Client: The target is a STAS domain-containing protein from Actinomycetota.

Target sequence: MELIDHTAAAGTIRVDEQDGRTVVVLVGEVDAALRDEASATMARALISGDPVVVDTTHATFIDSSGIAFVLQLHLAAREAGIPVTLQDPHRVLRDVLEMIGMGDEFAAEPPLAVPEPA

Starting nanobody, numbered sequentially: DVQLVESGGGSVQAGGSLRLSCAASGKTLSNYVYGWFRQAPGKEREGVAAGSLKLGVTYYADSVKGRFTVSLDNAENTVYLQMNSLKPEDTALYYCAAKLMGSGGVFDVKAYQYWGQGTQVTVSS

The predicted pose of the binder on its target:
């Protein structure tokens, strides 16, 4: 019986905080099984307030739950004045966004919020 | 400047509760993130919990998630750490600290500019 082990090990969301950046690394299959990791990642990134990089280099699949996470992070960070960039070299995220009609969300980098003056 | 003064530490039995307070004085801005850190003897200072009033967001170390709660009272300029279900491994000197958003990671000690003197929490078995 391979039911639990087969499905439980498919992906993860990792956070690397270094050099004044919060790097959100999506690894493997990013789906609803990662809900708790996604929620914790959102809180950590927003409270830190450092620029965010979403890195999909090692993601093999991102479903609608994973897309929603990235979009929610982008929206929340934008409202908080936190710059977000996307490292999606294999177009895992971008191809899906285009397929569902949301390619314009990341077709051009949104304007960065003006840094808070002293 | 922000000046931070912790209180509420003490000794309790395992399974007990304590509530730490951190009174902030001087400049009290909604743009600050307030964090709680702890340091056990012989160990490095580690992050426990953090919160931002402006963002309405809190974040916790895995070791305390579900047991500790951060709250902020803007009217009293006070940050609280409610600690429930305390364990002997929670024994440490607890510090309140403040950082600006964008100054570094949520539990990066170097990101926090203002620190209290600490309050001791001792949890006996």
């Amino acid at each position: 019986m391979e039911l639990i082990d087969h499905t439980a090990a498919a992906g993860t969301i990792r956070v690397d905080e270094q050099d004044g950046r919060t790097v959100v690394v999506l690894v493997g299959e990013v789906d609803a099984a990662l809900r708790d990791e996604a929620s914790a990642t959102m809180a950590r990134a927003l409270i830190s307030g450092d620029p965010v990089v979403v890195d999909t280099t090692h993601a093999t699949f991102i479903d609608s739950s994973g897309i929603a996470f990235v979009l929610q992070l982008h929206l929340a960070a934008r409202e908080a004045g936190i710059p977000v960039t996307l490292q999606d070299p294999h177009r895992v995220l971008r191809d899906v966004l285009e397929m569902i009609g949301m390619g314009d969300e990341f077709a051009a980098e949104p304007p960065l919020a003006v840094p808070e003056p002293a | 400047d922000v000046q931070l003064v912790e209180s509420g530490g003490g000794s309790v039995q395992a399974g007990g509760s304590l509530r730490l307070s951190c009174a902030a004085s001087g400049k009290t801005l909604s743009n600050y993130v307030y964090g709680w850190f702890r340091q056990a003897p012989g160990k490095e200072r580690e992050g426990v919990a953090a919160g931002s009033l402006k963002l309405g967001v809190t974040y916790y170390a895995d070791s305390v998630k579900g047991r500790f709660t951060v709250s902020l009272d803007n009217a009293e300029n006070t940050v609280y750490l409610q600690m429930n279900s305390l364990k002997p491994e929670d024994t440490a000197l607890y510090y309140c600290a403040a950082k600006l958003m964008g100054s570094g990671g949520v539990f990066d000690v170097k990101a926090y500019q203002y620190w209290g003197q600490g309050t001791q929490v001792t949890v006996s078995s």

Consultant: All structures and binding effects here are computed predictions, not measurements.

Client: The binder's Lys54, in CDR2, has no steady contact with the target. Lys54→Tyr: keep or toss, going by predicted binding?

Consultant: Toss; predicted binding worsens, and the variant has no reliable pose. With no steady contact to lose, the cause is unclear.

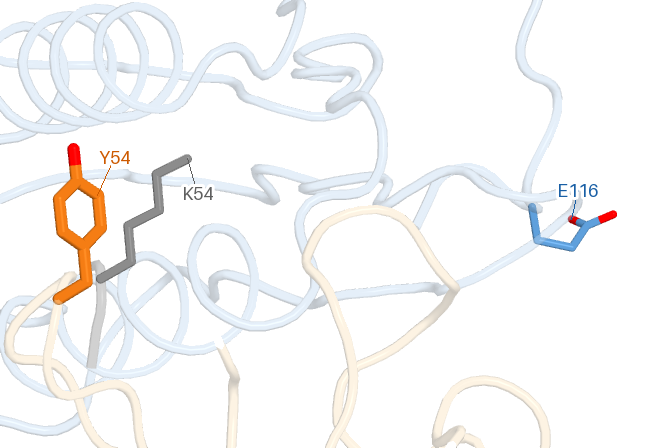
Lys54→Tyr with the target's Glu116, showing the old side chain in gray, the new one in orange and target residues in blue. Only one of the repeated predictions is pictured each time, with dashes for its possible hydrogen bonds; the text counts only contacts that most of the models share.

Client: The backbone of Gly104, in CDR3, hydrogen-bonds to the target's Ser48 and Asp50. Does Gly104→Arg leave predicted binding unchanged?

Consultant: No, it goes down sharply, with no dependable pose. Arginine might seem a partner for aspartate, but this backbone contact probably needs glycine's small size or flexibility.

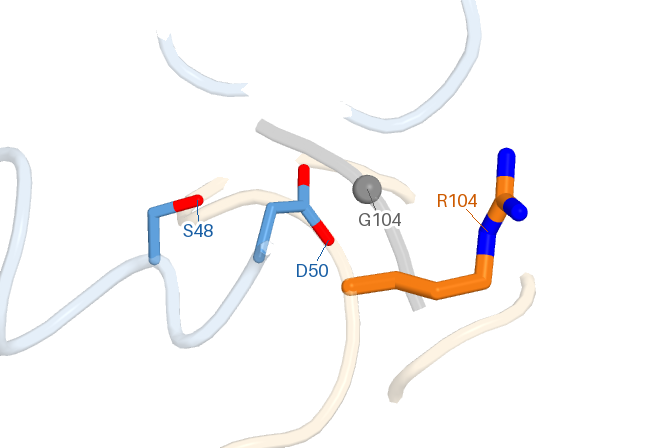
Gly104→Arg with the target's Ser48 and Asp50.

Client: Met101, in CDR3, rests against the target's Gly49 and Ile82. Does Met101→Tyr make the modelled association less stable?

Consultant: No, predicted stability is about the same. Tyrosine only grazes the target's Ile47 and Ser48, so methionine's particular contacts may be replaceable. The incumbent, our best design so far, keeps Met101.

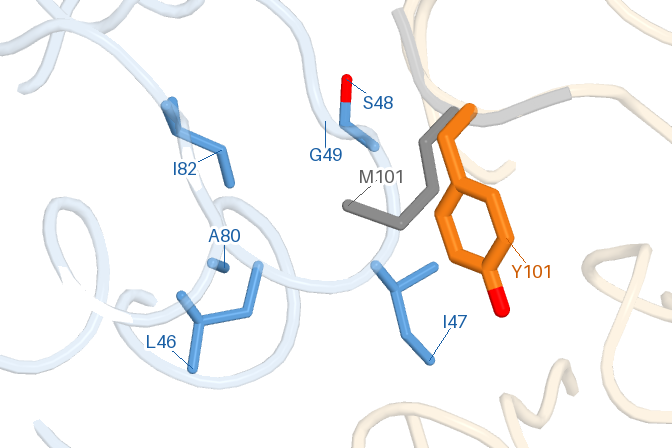
Met101→Tyr with the target's Leu46 through Gly49, Ala80 and Ile82.

Client: Tyr59, in CDR2, lies against Ala40, Ala43 and Arg44 on a target helix. Is Tyr59→Pro predicted to bind better, worse or the same as the incumbent?

Consultant: Much worse, and its placement is uncertain. Proline removes the broad ring that covers the helix, and may also distort the binder's backbone.

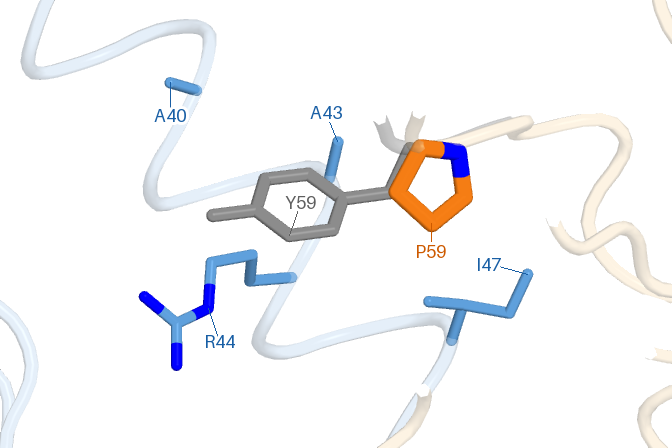
Tyr59→Pro with the target's Ala40, Ala43, Arg44 and Ile47.

Client: Gly105, in CDR3, brushes the target's Glu17, Ser48 and Asp50. Gly105→Asn: keep or toss?

Consultant: Toss; predicted binding worsens greatly, and no convincing pose emerges. Even a lightly touching glycine can matter, perhaps by letting the loop bend so that its neighbours reach the target.

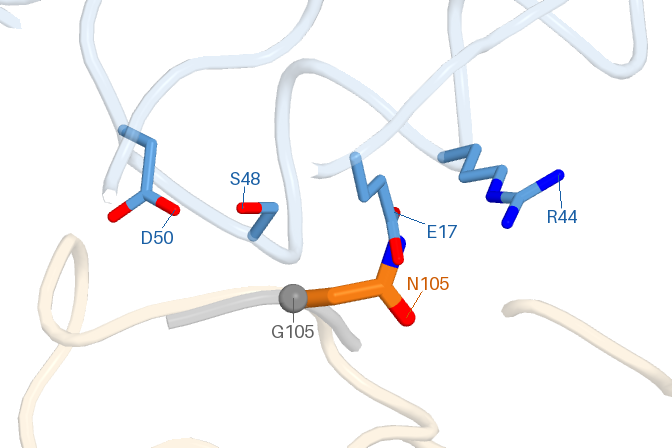
Gly105→Asn, laid onto the earlier design's pose, with the target's Glu17, Arg44, Ser48 and Asp50.

Client: Back to Tyr59, against the target's Ala40, Ala43 and Arg44. Does Tyr59→Leu leave computed binding unchanged?

Consultant: No, it drops steeply, without a trustworthy pose. Hydrophobic character alone seems insufficient, since leucine lacks tyrosine's reach, flat face and hydroxyl.

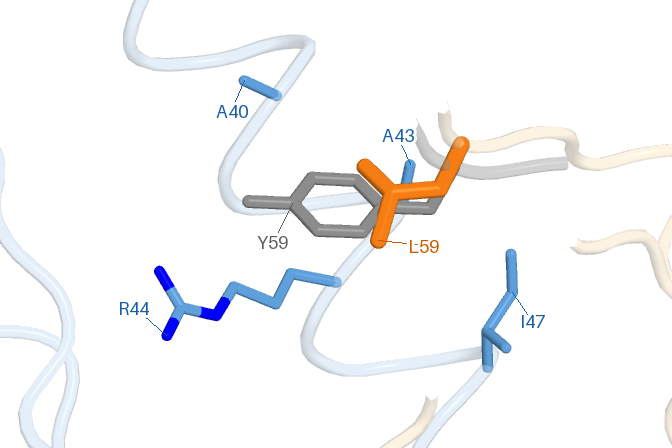
Tyr59→Leu with the target's Ala40, Ala43, Arg44 and Ile47.

Client: Leu55, in CDR2, contacts the target's Leu46. Does Leu55→Met make the predicted association less stable?

Consultant: No, it becomes more stable. Methionine keeps Leu46 and also reaches the target's Ala80. Its longer, flexible chain probably spans these nonpolar helical residues more easily. The incumbent now carries Met55.

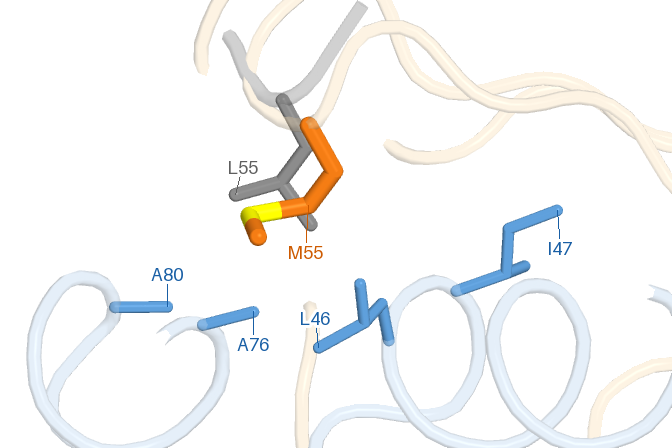
Leu55→Met with the target's Leu46, Ile47, Ala76 and Ala80.

Client: Met101 sits against the target's Gly49 and Ile82. How does Met101→Ile compare with the incumbent for predicted binding?

Consultant: Worse. Isoleucine merely skims the target from Leu46 through Gly49. Tyrosine also gives up the original packing and is tolerated, so the trouble may be isoleucine's shorter reach or its branching beside the backbone.

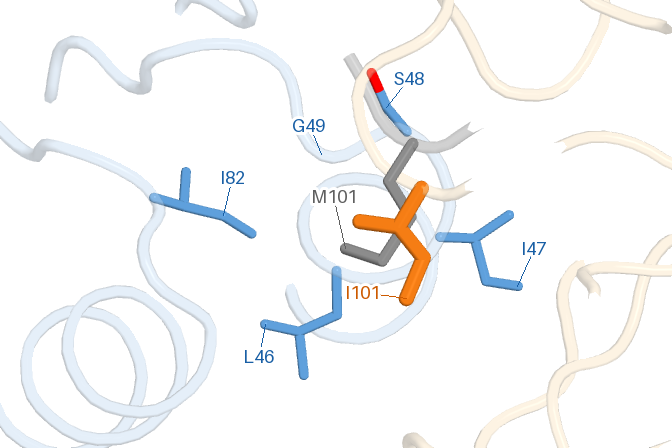
Met101→Ile with the target's Leu46 through Gly49 and Ile82.

Client: Gly104 makes backbone hydrogen bonds to the target's Ser48 and Asp50. Keep or toss Gly104→Tyr?

Consultant: Toss; binding is expected to be far weaker, and the pose is unresolved. An aromatic ring fares like arginine, which suggests a problem of room or backbone shape rather than charge.

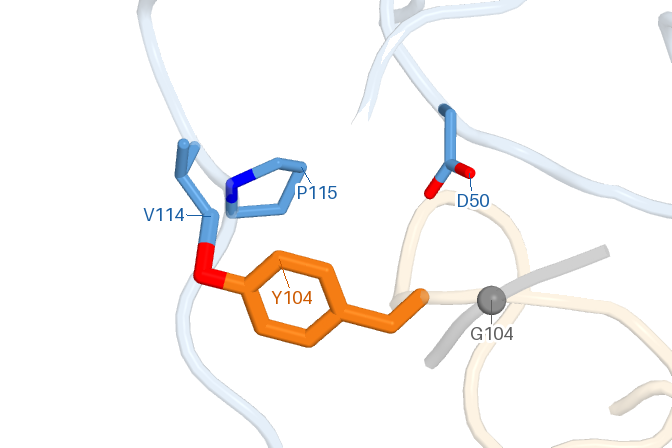
Gly104→Tyr with the target's Asp50, Val114 and Pro115.

Client: In the incumbent, Tyr59 leans on the target's Ala40 and Arg44. Does Tyr59→Glu leave predicted binding unchanged?

Consultant: No, it falls a long way, with no credible pose. Glutamate could in principle pair with Arg44, but that apparently cannot replace the ring's packing.

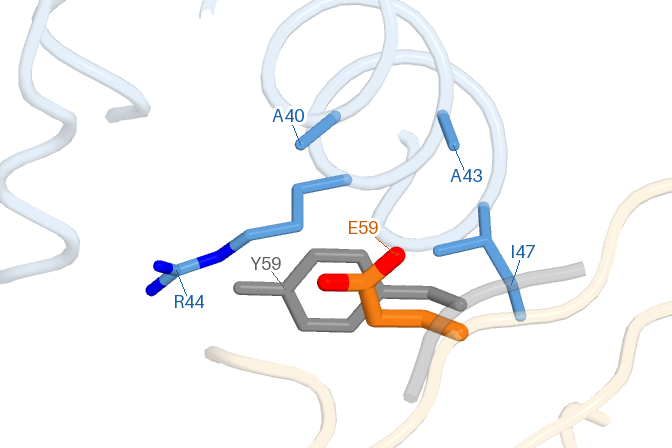
Tyr59→Glu with the target's Ala40, Ala43, Arg44 and Ile47.

Client: Ser103, in CDR3, lightly touches the target's Ser48 and Asp50. Does Ser103→Leu destabilize the modelled association?

Consultant: Yes, severely. Leucine makes the same faint contacts, so they don't explain the loss. A bulky, greasy side chain may suit this polar stretch poorly.

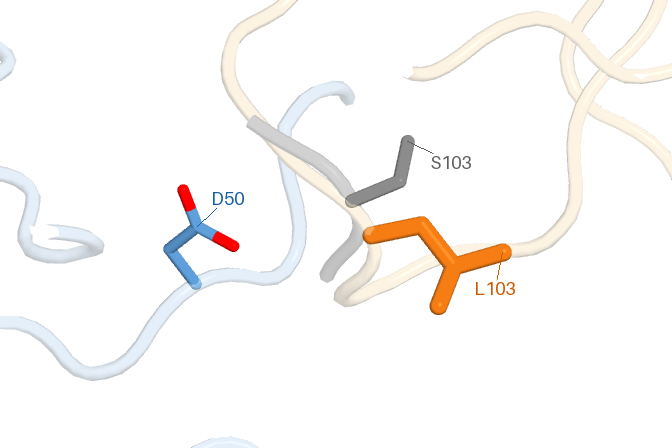
Ser103→Leu with the target's Asp50.

Client: The binder's Ala50, in CDR2, meets the target's Ile47. Is Ala50→Thr better, worse or the same for predicted binding?

Consultant: Better. Threonine still contacts Ile47, and the binder's Val106 gains packing against the target's Ser48. The slightly larger side chain may fill space and help seat CDR3. Thr50 joins Met55 in the incumbent.

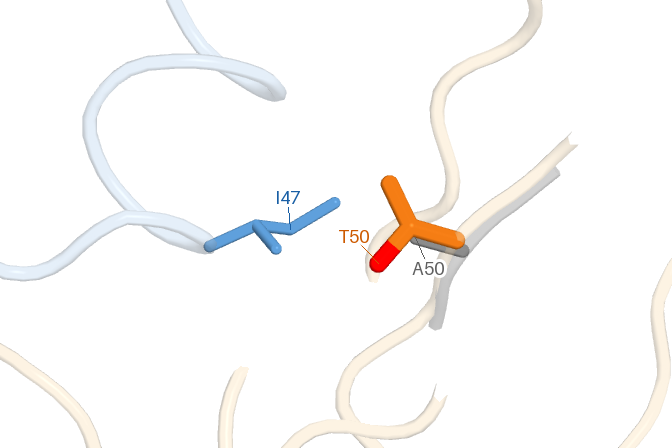
Ala50→Thr with the target's Ile47.

Client: Tyr59 now hydrogen-bonds to the target's Arg44, besides lying against it and Ala40. Tyr59→Ser: keep or toss?

Consultant: Toss; computed binding is much poorer, and the binder finds no clear placement. Serine retains a hydroxyl but is probably too short to position it or cover the helix. All the replacements so far point to a need for the ring.

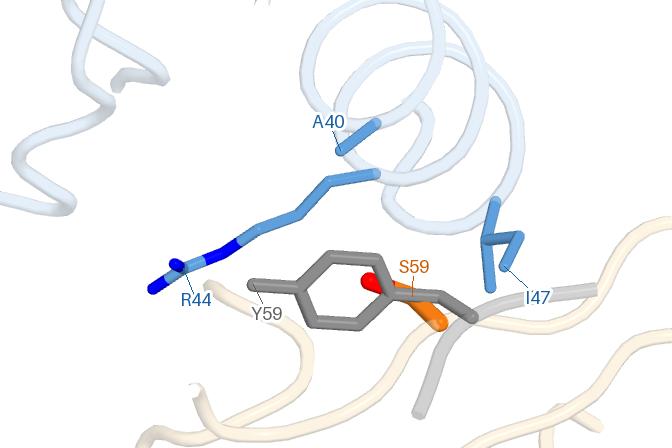
Tyr59→Ser with the target's Ala40, Arg44 and Ile47.

Client: Ser52, in CDR2, just grazes the target's Ile47. Is predicted binding unchanged by Ser52→Asp?

Consultant: No, it goes down heavily. Aspartate also grazes Ile47, while the binder's Met55 loses its contact with the target's Ala80. A charge beside this hydrophobic patch is probably costly and may shift the loop.

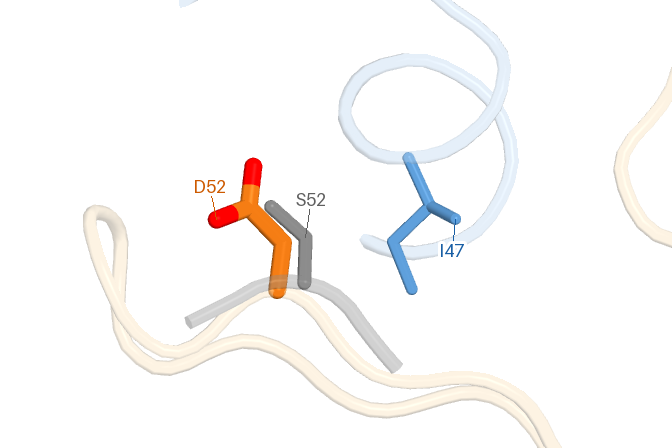
Ser52→Asp with the target's Ile47.

Client: Gly105 still skims the target's Glu17, Ser48 and Asp50. Does Gly105→Val make the predicted association less stable?

Consultant: Yes, far less stable, with no reliable pose. Nonpolar valine fares like polar asparagine, consistent with a turn that needs glycine's backbone freedom.

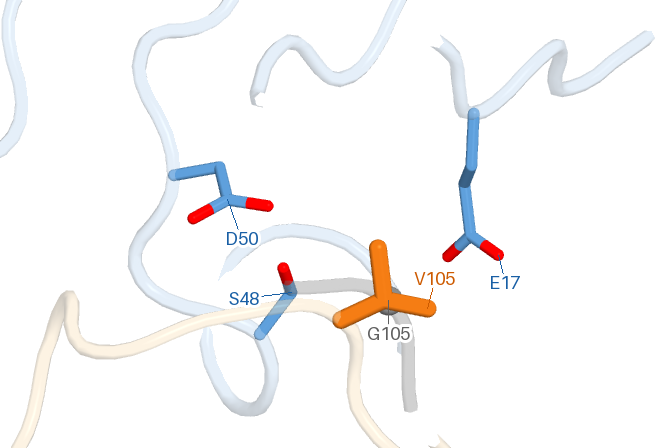
Gly105→Val with the target's Glu17, Ser48 and Asp50.

Client: Val33, in CDR1, presses on the target's Ile47. Is Val33→Pro expected to bind better, worse or the same as the incumbent?

Consultant: Better. Proline keeps the Ile47 contact, and the binder's Val57 gains one with the target's Leu46. The compact ring may steady the backbone while still offering a nonpolar surface. The incumbent takes on Pro33.

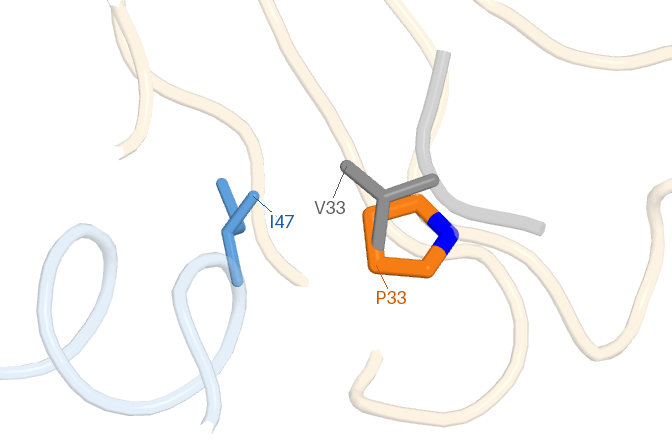
Val33→Pro with the target's Ile47.

Client: And Gly105→Leu, replacing the glycine that brushes the target's Glu17, Ser48 and Asp50: keep or toss?

Consultant: Toss; predicted binding worsens greatly. Leucine settles against Glu17, and the binder's Lys99 gains a hydrogen bond to the backbone of the target's Ile47. Those additions don't explain the decline; as with asparagine and valine, losing glycine's flexibility may be the cost.

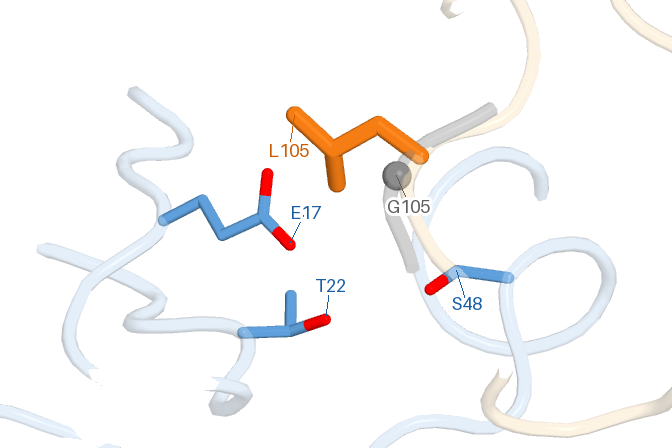
Gly105→Leu with the target's Glu17, Thr22 and Ser48.

Client: Which design is best overall?

Consultant: The one carrying Val33→Pro/Ala50→Thr/Leu55→Met. It is predicted to bind far better than the starting nanobody, with a confidently modelled interface.

Its sequence: DVQLVESGGGSVQAGGSLRLSCAASGKTLSNYPYGWFRQAPGKEREGVATGSLKMGVTYYADSVKGRFTVSLDNAENTVYLQMNSLKPEDTALYYCAAKLMGSGGVFDVKAYQYWGQGTQVTVSS

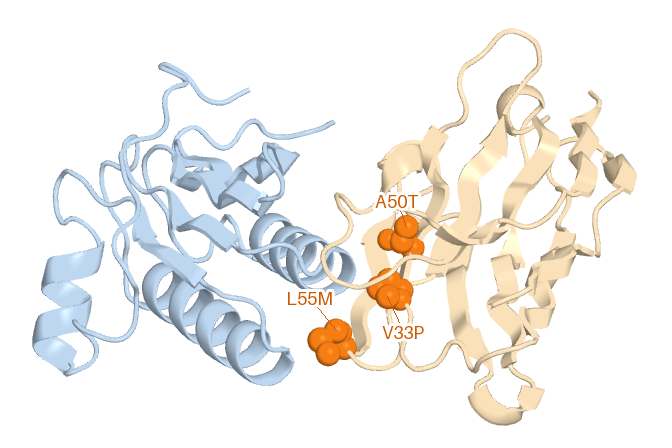
The whole final complex, with the target in pale blue, the binder in pale orange and the side chains that differ from the start as orange spheres.

Client: What does this target want from a binder?

Consultant: The predictions favor close, mostly nonpolar packing around its helical Leu46 and Ile47. The binder's Pro33 and Thr50 offer compact side chains to Ile47, Val57 covers Ala43, Leu46 and Ile47, and the long, flexible Met55 bridges Leu46 and Ala80. Binder position 59 favors tyrosine, lying against the target's Ala40 and Arg44.

Where that helix ends, the modelled interface relies on hydrogen bonds involving the backbone. The binder's Lys99 and Gly102 bond to the backbone of the target's Ser48, and Gly104 uses its own backbone to engage Ser48 and Asp50. The binder's Val106 makes a backbone bond to the target's Glu17 and packs against Arg44, Ile47 and Ser48. Binder position 101, beside the target's Gly49, accepts methionine or tyrosine more readily than isoleucine.

On the binder, the predictions argue against replacing Gly104 or Gly105, removing the ring of Tyr59, or placing leucine at 103, aspartate at 52 or tyrosine at 54. They favor modest refinements of existing hydrophobic contacts, with CDR3's small, flexible turn left intact.